# Mutating a nanobody against the putative protease YdeA

The target is the putative protease YdeA from Clostridium, possibly a single domain of it: MKKEILVFIFDGYADWESAYICSELNGAETDYIVKTISIDKEPKVSMGGFRIIPDYSVIDHPKNFEMLLLIGGYAWSEQKNNAIKPVVEHAVQNHIHSSSNL

The starting nanobody, numbered sequentially like the target: QVQLVESGGGLVQAGGSLRLSCTASGRTLDDYNVAWFRQAPGKEREFLATVYKEEDEIYYMDSVKGRFTISRDKGKNTVYLQMDSLKPEDTAVYYCTAVNSKTSTREYWGQGTQVTVSS

The predicted pose of the binder on its target:
């Protein structure tokens, strides 16, 4: 079973902040798989124009994940940051690593 | 399939209270994480609170913490949102949603119920 790395995405997220690490982790030869999470499961459009359907919503986050990656972007707001708080608080309580500004 | 129906919305004066209901048919909500969102005209949809299926863990966003209470009534297959100390800025259409994390089931949404808080 591969260990899940969650990337928080939202409309206007910065593709480059996660792109390198995601491509390194999400390979056939790793123990990891990259999954996306957002406030809901509606498609999100990156700064680069990619439409991504989140794998999880914040109300449906997995309990067992290896890491949470928080990224920035043009449309970044405290409202969107606050929406990930349930997942961040779960990660803290369970000693799961959370990282920002990759 | 899960069908969700919100009810209990209406017009209320500032400082007043309302209790919203989200009732499911087709399947029990016991196996779902259930959340409330709202959307005011011209604004993005806002997450408010959730009750998780595991041990009925509850989370509130800071904007509603202390004023709103989410709860689950398994006997009625219903999730409630008790809204106290209502403010005009709480005026919105309120939606409930249900999702099961283990099945990767798409989110189910109700049609919404209007809440209007007058000054």
């Amino acid at each position: 079973m591969k260990k899940e790395i969650l990337v928080f995405i939202f409309d206007g997220y910065a593709d480059w902040e996660s792109a390198y690490i995601c491509s390194e982790l999400n390979g056939a030869e790793t123990d990891y798989i990259v999954k996306t999470i957002s406030i809901d499961k509606e498609p999100k459009v990156s700064m680069g124009g990619f439409r991504i359907i989140p794998d999880y919503s914040v109300i449906d986050h997995p309990k067992n994940f290896e890491m949470l990656l928080l990224i920035g972007g043009y449309a970044w707001s405290e409202q969107k940051n606050n929406a990930i708080k349930p997942v961040v608080e779960h990660a803290v309580q369970n000693h799961i690593h959370s990282s920002s500004n990759l | 399939q899960v069908q969700l129906v919100e009810s209990g919305g209406g017009l209320v004066q500032a400082g007043g209270s309302l209790r919203l209901s989200c009732t499911a048919s087709g399947r029990t909500l016991d196996d779902y994480n259930v959340a409330w969102f709202r959307q005011a005209p011209g604004k993005e949809r806002e997450f408010l609170a959730t009750v998780y299926k595991e041990e009925d863990e509850i989370y509130y966003m800071d904007s509603v913490k202390g004023r709103f209470t989410i709860s689950r009534d398994k006997g009625k297959n219903t999730v409630y949102l008790q809204m106290d100390s209502l403010k005009p800025e709480d005026t919105a259409v309120y939606y409930c949603t249900a999702v099961n994390s283990k099945t990767s089931t798409r989110e189910y949404w109700g049609q919404g119920t209007q809440v209007t808080v007058s000054s």

Every structure and mutation effect described here comes from computational prediction, not measurement.

## Step 1: Y to R at position 59

Q: The binder's Y59, in CDR2, rests against the target's helical residues P86 and E89. What does arginine do here?

A: It is predicted to strengthen binding, and this variant becomes the parent sequence. R59 hydrogen-bonds to the target's H61 and H90 and lies against P86 and H90. Its long reach and hydrogen-bond donors probably outweigh the positive charge of the target's nearby K63.

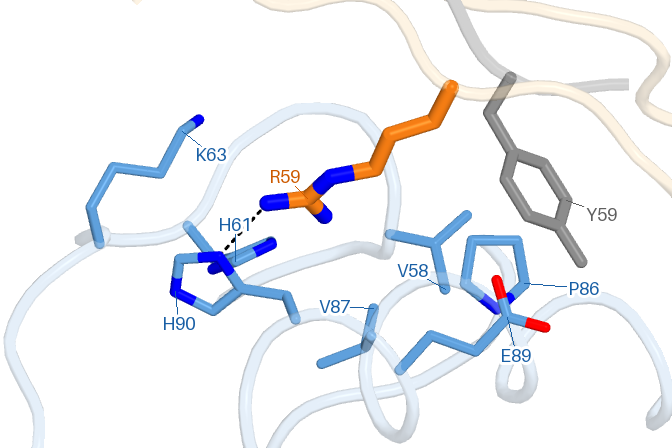
Y to R at position 59 near the target's H61, P86 and H90, with the old side chain gray, the new one orange and target residues blue. These views use one predicted model apiece and draw its polar contacts as dashes; the description keeps to bonds found in a majority of the models.

## Step 2: Y to K at position 52

Q: The binder's Y52, in CDR2, hydrogen-bonds to the target's V58 backbone and leans on I59 and K63. How does lysine compare?

A: Predicted affinity is much lower, so the parent sequence stays. The variant has no reliable modelled placement, though losing the ring's broad surface is a plausible cause.

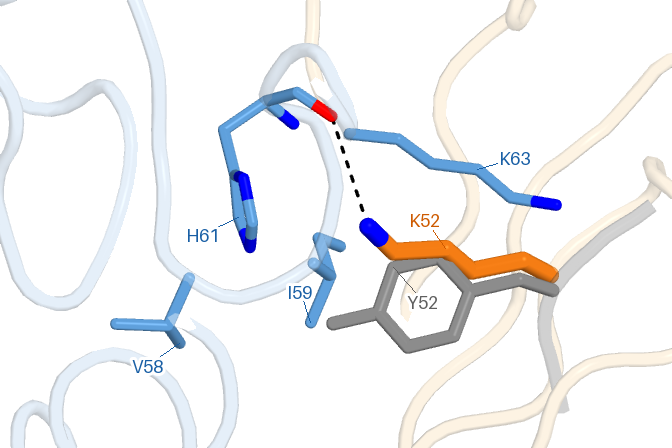
Y to K at position 52, with the target's V58, I59 and K63.

## Step 3: R to L at position 59

Q: The binder's R59 links the target's H61 and H90 while touching P86. What follows if it becomes leucine?

A: Predicted binding is sharply reduced, and R59 is kept. The binder's position is too uncertain to read contacts from, but leucine cannot form arginine's hydrogen bonds.

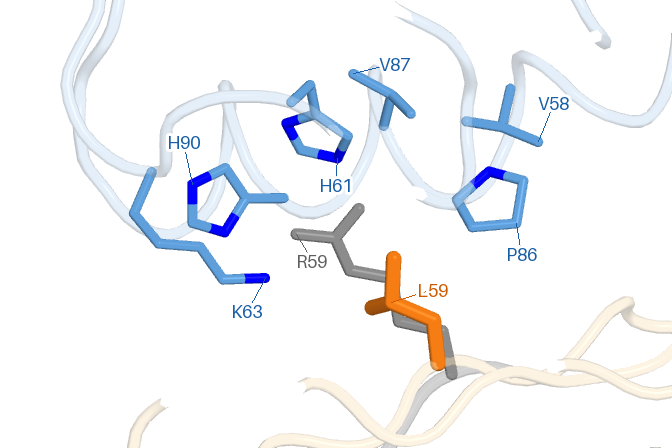
R to L at position 59, with the target's H61, P86 and H90.

## Step 4: R to I at position 59

Q: How does branched isoleucine fare in place of the binder's R59, against the same target histidines and proline?

A: It is predicted to weaken binding and is dropped. Again no dependable arrangement emerges, suggesting that this site needs more than hydrocarbon.

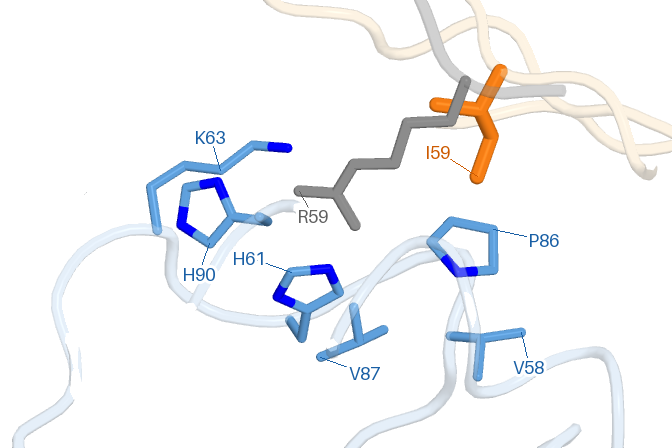
R to I at position 59, with the target's H61, P86 and H90.

## Step 5: E to Q at position 57

Q: The binder's E57, in CDR2, forms a salt bridge with the target's K63. What happens with a similar shape but no charge?

A: Predicted affinity is lower, so E57 remains. Q57 only grazes K63, and the binder's R59 loses its hydrogen bond to the target's H90. The charge probably helps hold this patch together.

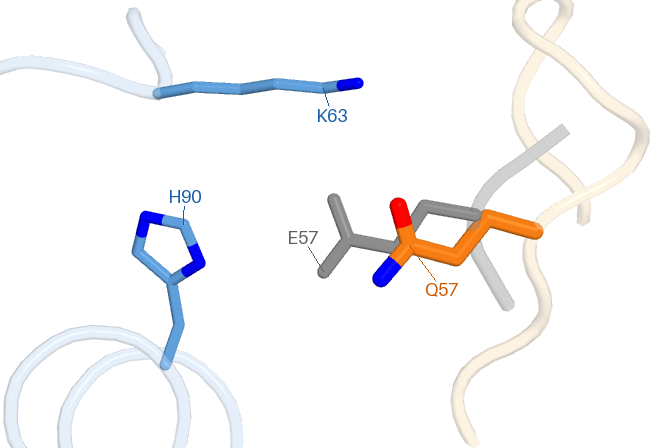
E to Q at position 57, with the target's K63 and H90.

## Step 6: N to Y at position 33, R to I at position 59

Q: The binder's N33, in CDR1, hydrogen-bonds to the target's D60 and I59 backbone, while its R59 holds the two histidines. What do tyrosine and isoleucine do together?

A: They are predicted to destabilize the complex greatly and are discarded. No trustworthy placement is found. Isoleucine alone costs less, so tyrosine may add crowding.

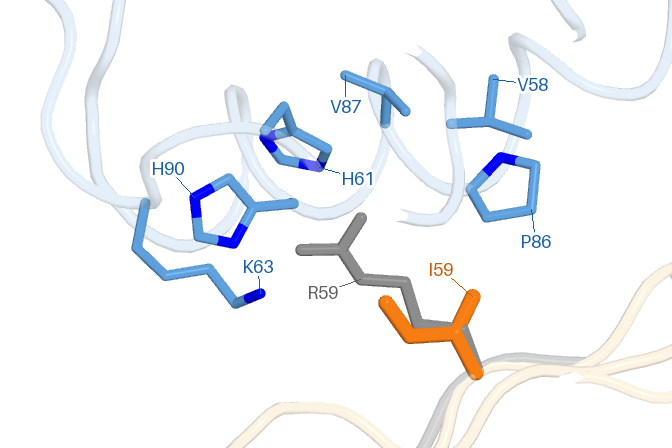
R to I at position 59, with the variant laid onto the earlier design's pose near the target's H61 and H90.

## Step 7: S to R at position 104, E to Q at position 107

Q: In the binder's CDR3, S104 has no lasting target contact and E107 just brushes the target's K41. How do these two mutations fare?

A: The pair is predicted to boost binding and joins the parent sequence. R104 lies against the target's Y56 and D60 and makes a backbone hydrogen bond to K41. Q107 touches the target's D40, K41 and I59 and bonds to the K41 backbone. A more positive loop may suit these aspartates, though neither mutation can be credited alone.

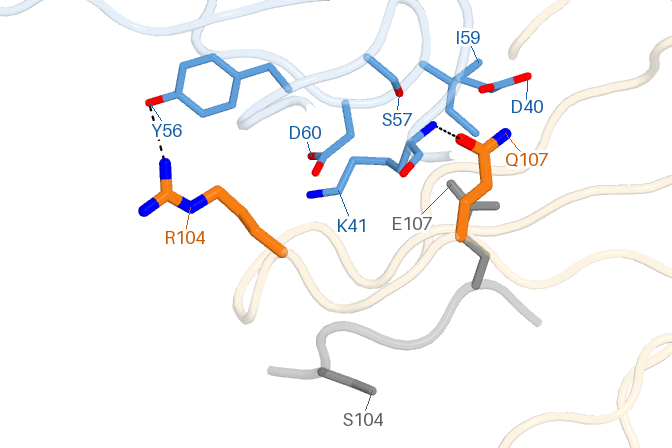
S to R at position 104 and E to Q at position 107, with the target's D40, K41, Y56 and D60.

## Step 8: E to V at position 57, R to N at position 104

Q: The binder's E57 pairs with the target's K63, and its R104 meets K41, Y56 and D60. What if both become neutral?

A: Predicted binding is reduced, and neither mutation is kept. V57 loses steady contact, whereas N104 retains arginine's contacts and adds a hydrogen bond to the target's D60. As in step 5, the missing salt bridge is a likely contributor.

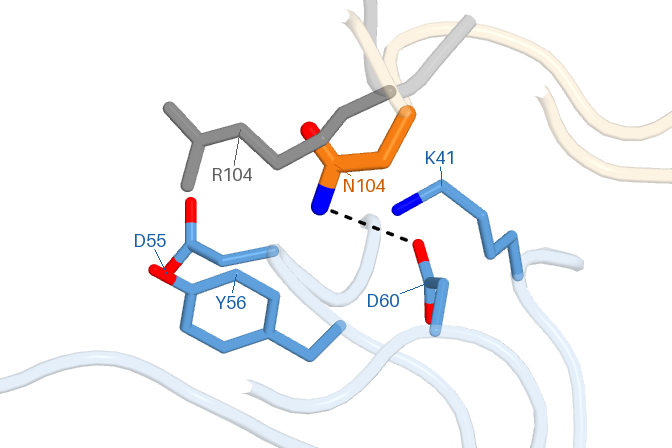
R to N at position 104, with the target's K41, Y56 and D60.

## Step 9: R to Y at position 59, V to E at position 99

Q: The binder's R59 touches the target's H61, P86 and H90, and its V99, in CDR3, sits on I59 and D60. What do tyrosine and glutamate bring?

A: They are predicted to diminish binding, leaving the parent sequence as it is. Y59 trades the target's histidines for E89. E99 gains a salt bridge with the target's K41 but lies near negative D60. That repulsion, the reversal of step 1, or both may be responsible.

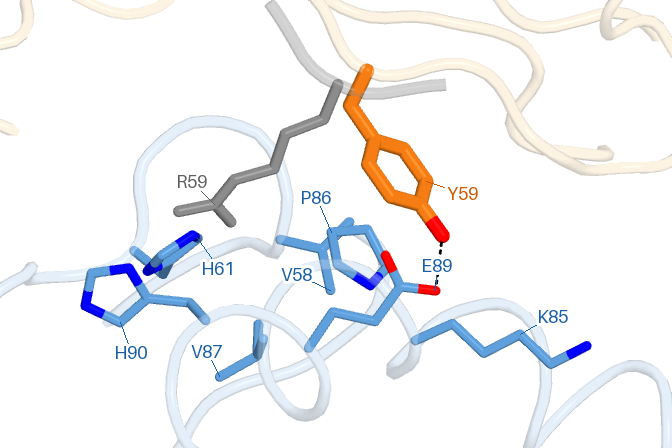
R to Y at position 59, with the target's H61, P86, E89 and H90.

## Step 10: Y to N at position 52, N to S at position 100

Q: The binder's Y52 contacts the target's V58, I59 and K63, while its N100, in CDR3, hardly reaches D60. What comes of shrinking both?

A: Predicted affinity is lower, and the pair is set aside. S100 remains marginal, N52 has no steady contact, and the target's K63 switches from the binder's E57 to its D56. The lost ring is the likelier cause.

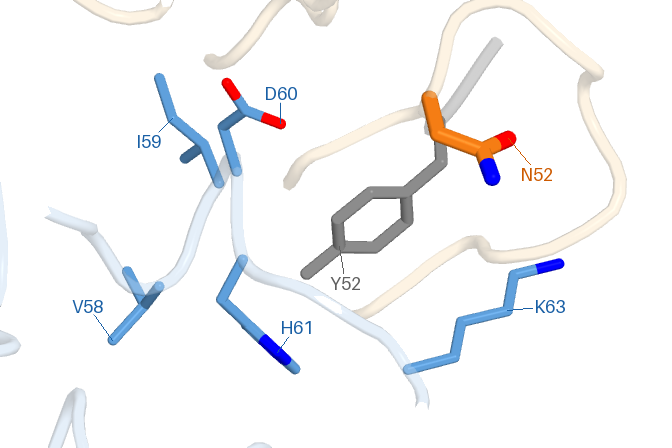
Y to N at position 52, with the target's V58, I59 and K63.

## Step 11: N to S at position 33

Q: The binder's N33 bonds to the target's D60 and I59 backbone. How does the shorter serine perform?

A: It is predicted to stabilize the complex and enters the parent sequence. S33 keeps the D60 bond, while the binder's T50 takes over the backbone bond and its F37 meets the target's I59. The smaller side chain seems to let its neighbors settle closer.

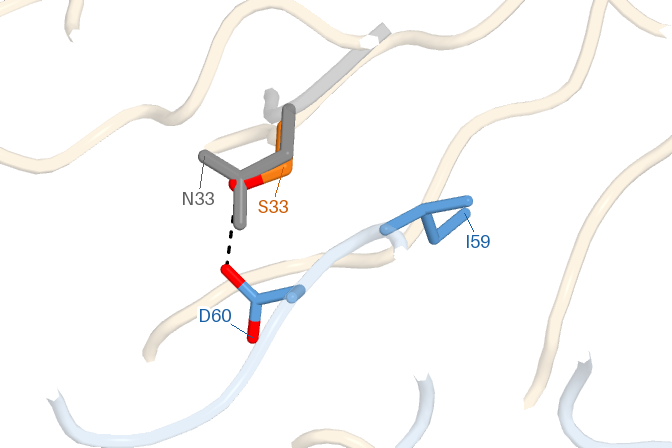
N to S at position 33, with the target's I59 and D60.

## Step 12: Y to S at position 52, Q to N at position 107

Q: The binder's Y52 now spans the target's V58 to H61 and K63, and its Q107 touches D40, K41 and I59. What happens when both are shortened?

A: Predicted binding is greatly reduced, so both residues stay. S52 makes no steady contact, and N107 holds only the target's K41. Lost contact surface at either site could explain it.

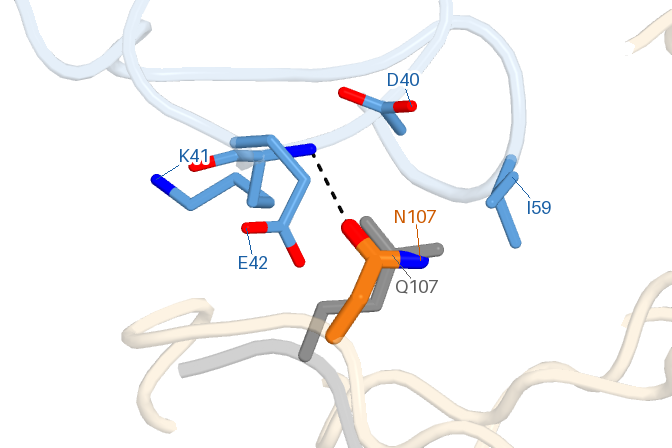
Q to N at position 107, with the target's D40, K41 and I59.

## Step 13: K to L at position 53, E to D at position 55

Q: Neither K53 nor E55, in the binder's CDR2, touches the target consistently. What effect do leucine and aspartate have?

A: Predicted affinity is higher, and both pass into the parent sequence. The binder's D55 forms a salt bridge with the target's K63, and its Y52 shifts to bond with the H61 backbone. L53 makes no steady contact. The new bridge may explain the gain, though removing lysine's charge could also help.

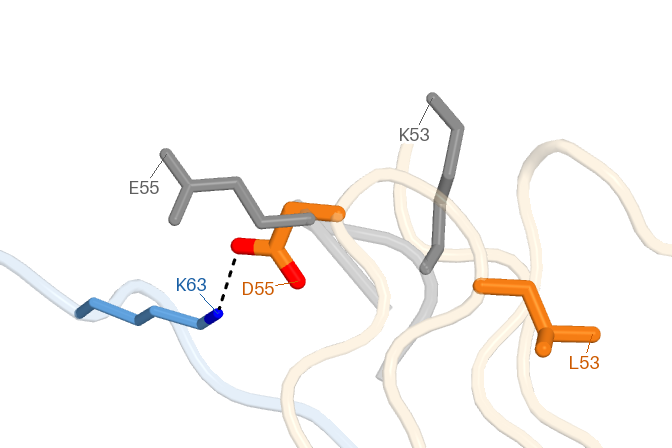
K to L at position 53 and E to D at position 55, with the target's K63.

## Step 14: R to P at position 104

Q: The binder's R104 now forms a salt bridge with the target's D60, lies along Y56, H61 and P62, and bonds through its backbone to K41. How does proline fare?

A: It is predicted to weaken binding severely and is rejected. P104 only skims the target's K41 and D55. Proline lacks arginine's reach, charge and backbone NH, and may also distort the loop.

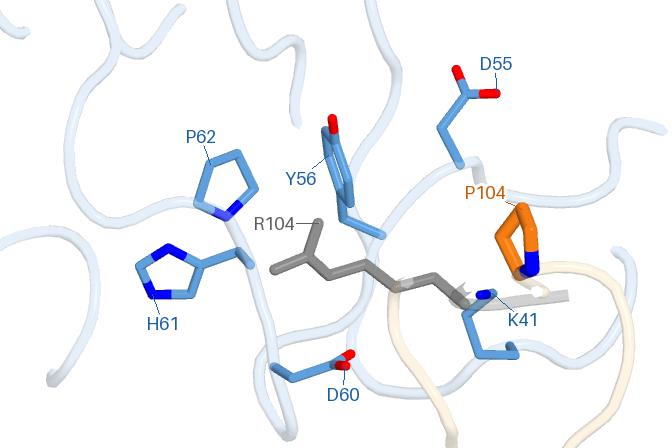
R to P at position 104, with the target's K41, Y56 and D60.

## Step 15: S to N at position 33

Q: The binder's S33 sits against the target's I59 and hydrogen-bonds to D60. What does asparagine do in this newer background?

A: It is predicted to diminish binding, so serine stays. N33 reclaims the target's I59 backbone, while the binder's T50 loses that bond and its F37 loses contact with I59. This mirrors step 11 and supports the case for a small residue.

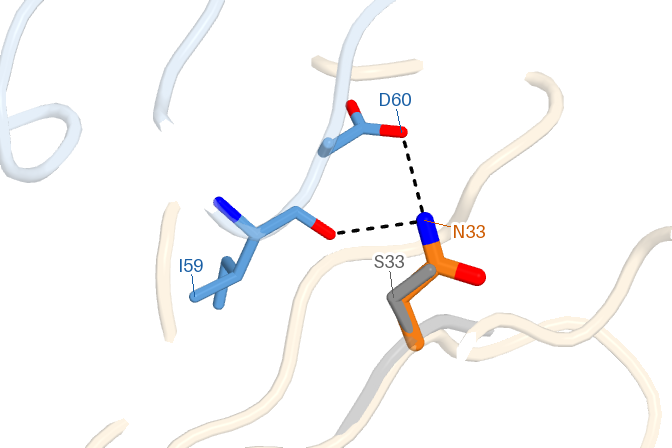
S to N at position 33, with the target's I59 and D60.

## Step 16: A to M at position 35

Q: The binder's A35, in CDR1, touches the target's I59. What does a larger hydrophobic side chain do?

A: Methionine is predicted to destabilize the complex substantially and is not kept. The modelled placement is unreliable, but methionine plausibly fills the space that the target's I59 needs.

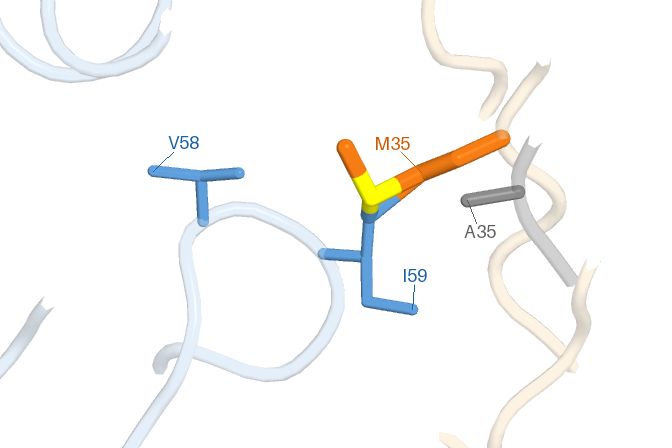
A to M at position 35, with the target's V58 and I59.

## Step 17: Y to R at position 52

Q: The binder's Y52 lies on the target's D60 and K63 and bonds to the H61 backbone. How does arginine compare?

A: Predicted affinity is lower, and tyrosine remains. R52 preserves the backbone bond but no longer rests on D60 or K63. As with the other replacements here, the ring's surface appears to be missed.

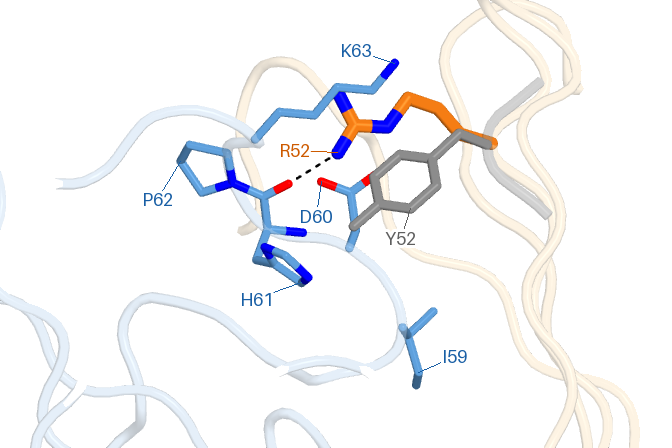
Y to R at position 52, with the target's D60, H61 and K63.

## Step 18: D to Q at position 55, Q to E at position 107

Q: The binder's D55 pairs with the target's K63, and its Q107 contacts K41 and I59. What if the negative charge moves from one site to the other?

A: Predicted binding is strongly reduced, and the parent sequence stands. Q55 scarcely reaches the target's K63. E107 keeps glutamine's contacts but sits near the target's acidic D40 and E42. Both the lost bridge and the repulsion may contribute.

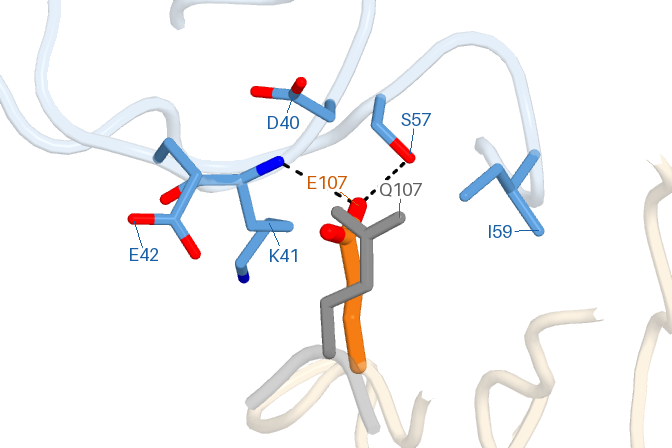
Q to E at position 107, with the target's D40, K41 and E42.

## What this target wants

The best design comes from step 13 and carries S33, L53, D55, R59, R104 and Q107. Its interface is modelled with confidence, and its predicted affinity is much higher than the starting nanobody's.

Its sequence is: QVQLVESGGGLVQAGGSLRLSCTASGRTLDDYSVAWFRQAPGKEREFLATVYLEDDEIRYMDSVKGRFTISRDKGKNTVYLQMDSLKPEDTAVYYCTAVNSKTRTRQYWGQGTQVTVSS

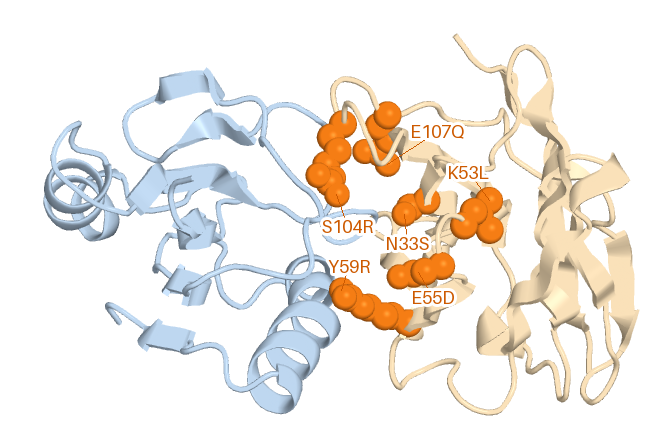
The final complex, with the target pale blue, the binder pale orange and side chains that differ from the start as orange spheres.

The interface centers on the target's loop from V58 to K63. Around the target's I59 and D60, the predictions favor small binder residues, S33 and A35, with F37, T50 and V99 completing the fit. They also favor tyrosine at binder position 52, acids at 55 and 57 facing the target's K63, and arginine at 59 reaching its H61 and H90. In CDR3 they favor R104 beside the target's D60, together with neutral Q107 along K41.

The predictions argue against bulk at binder positions 33 and 35, replacing the ring at 52, aliphatic residues at 59, proline at 104 and neutralizing the acids near the target's K63. Acids at binder positions 99 and 107, close to the target's own, also look unfavorable, although that evidence comes only from paired mutations.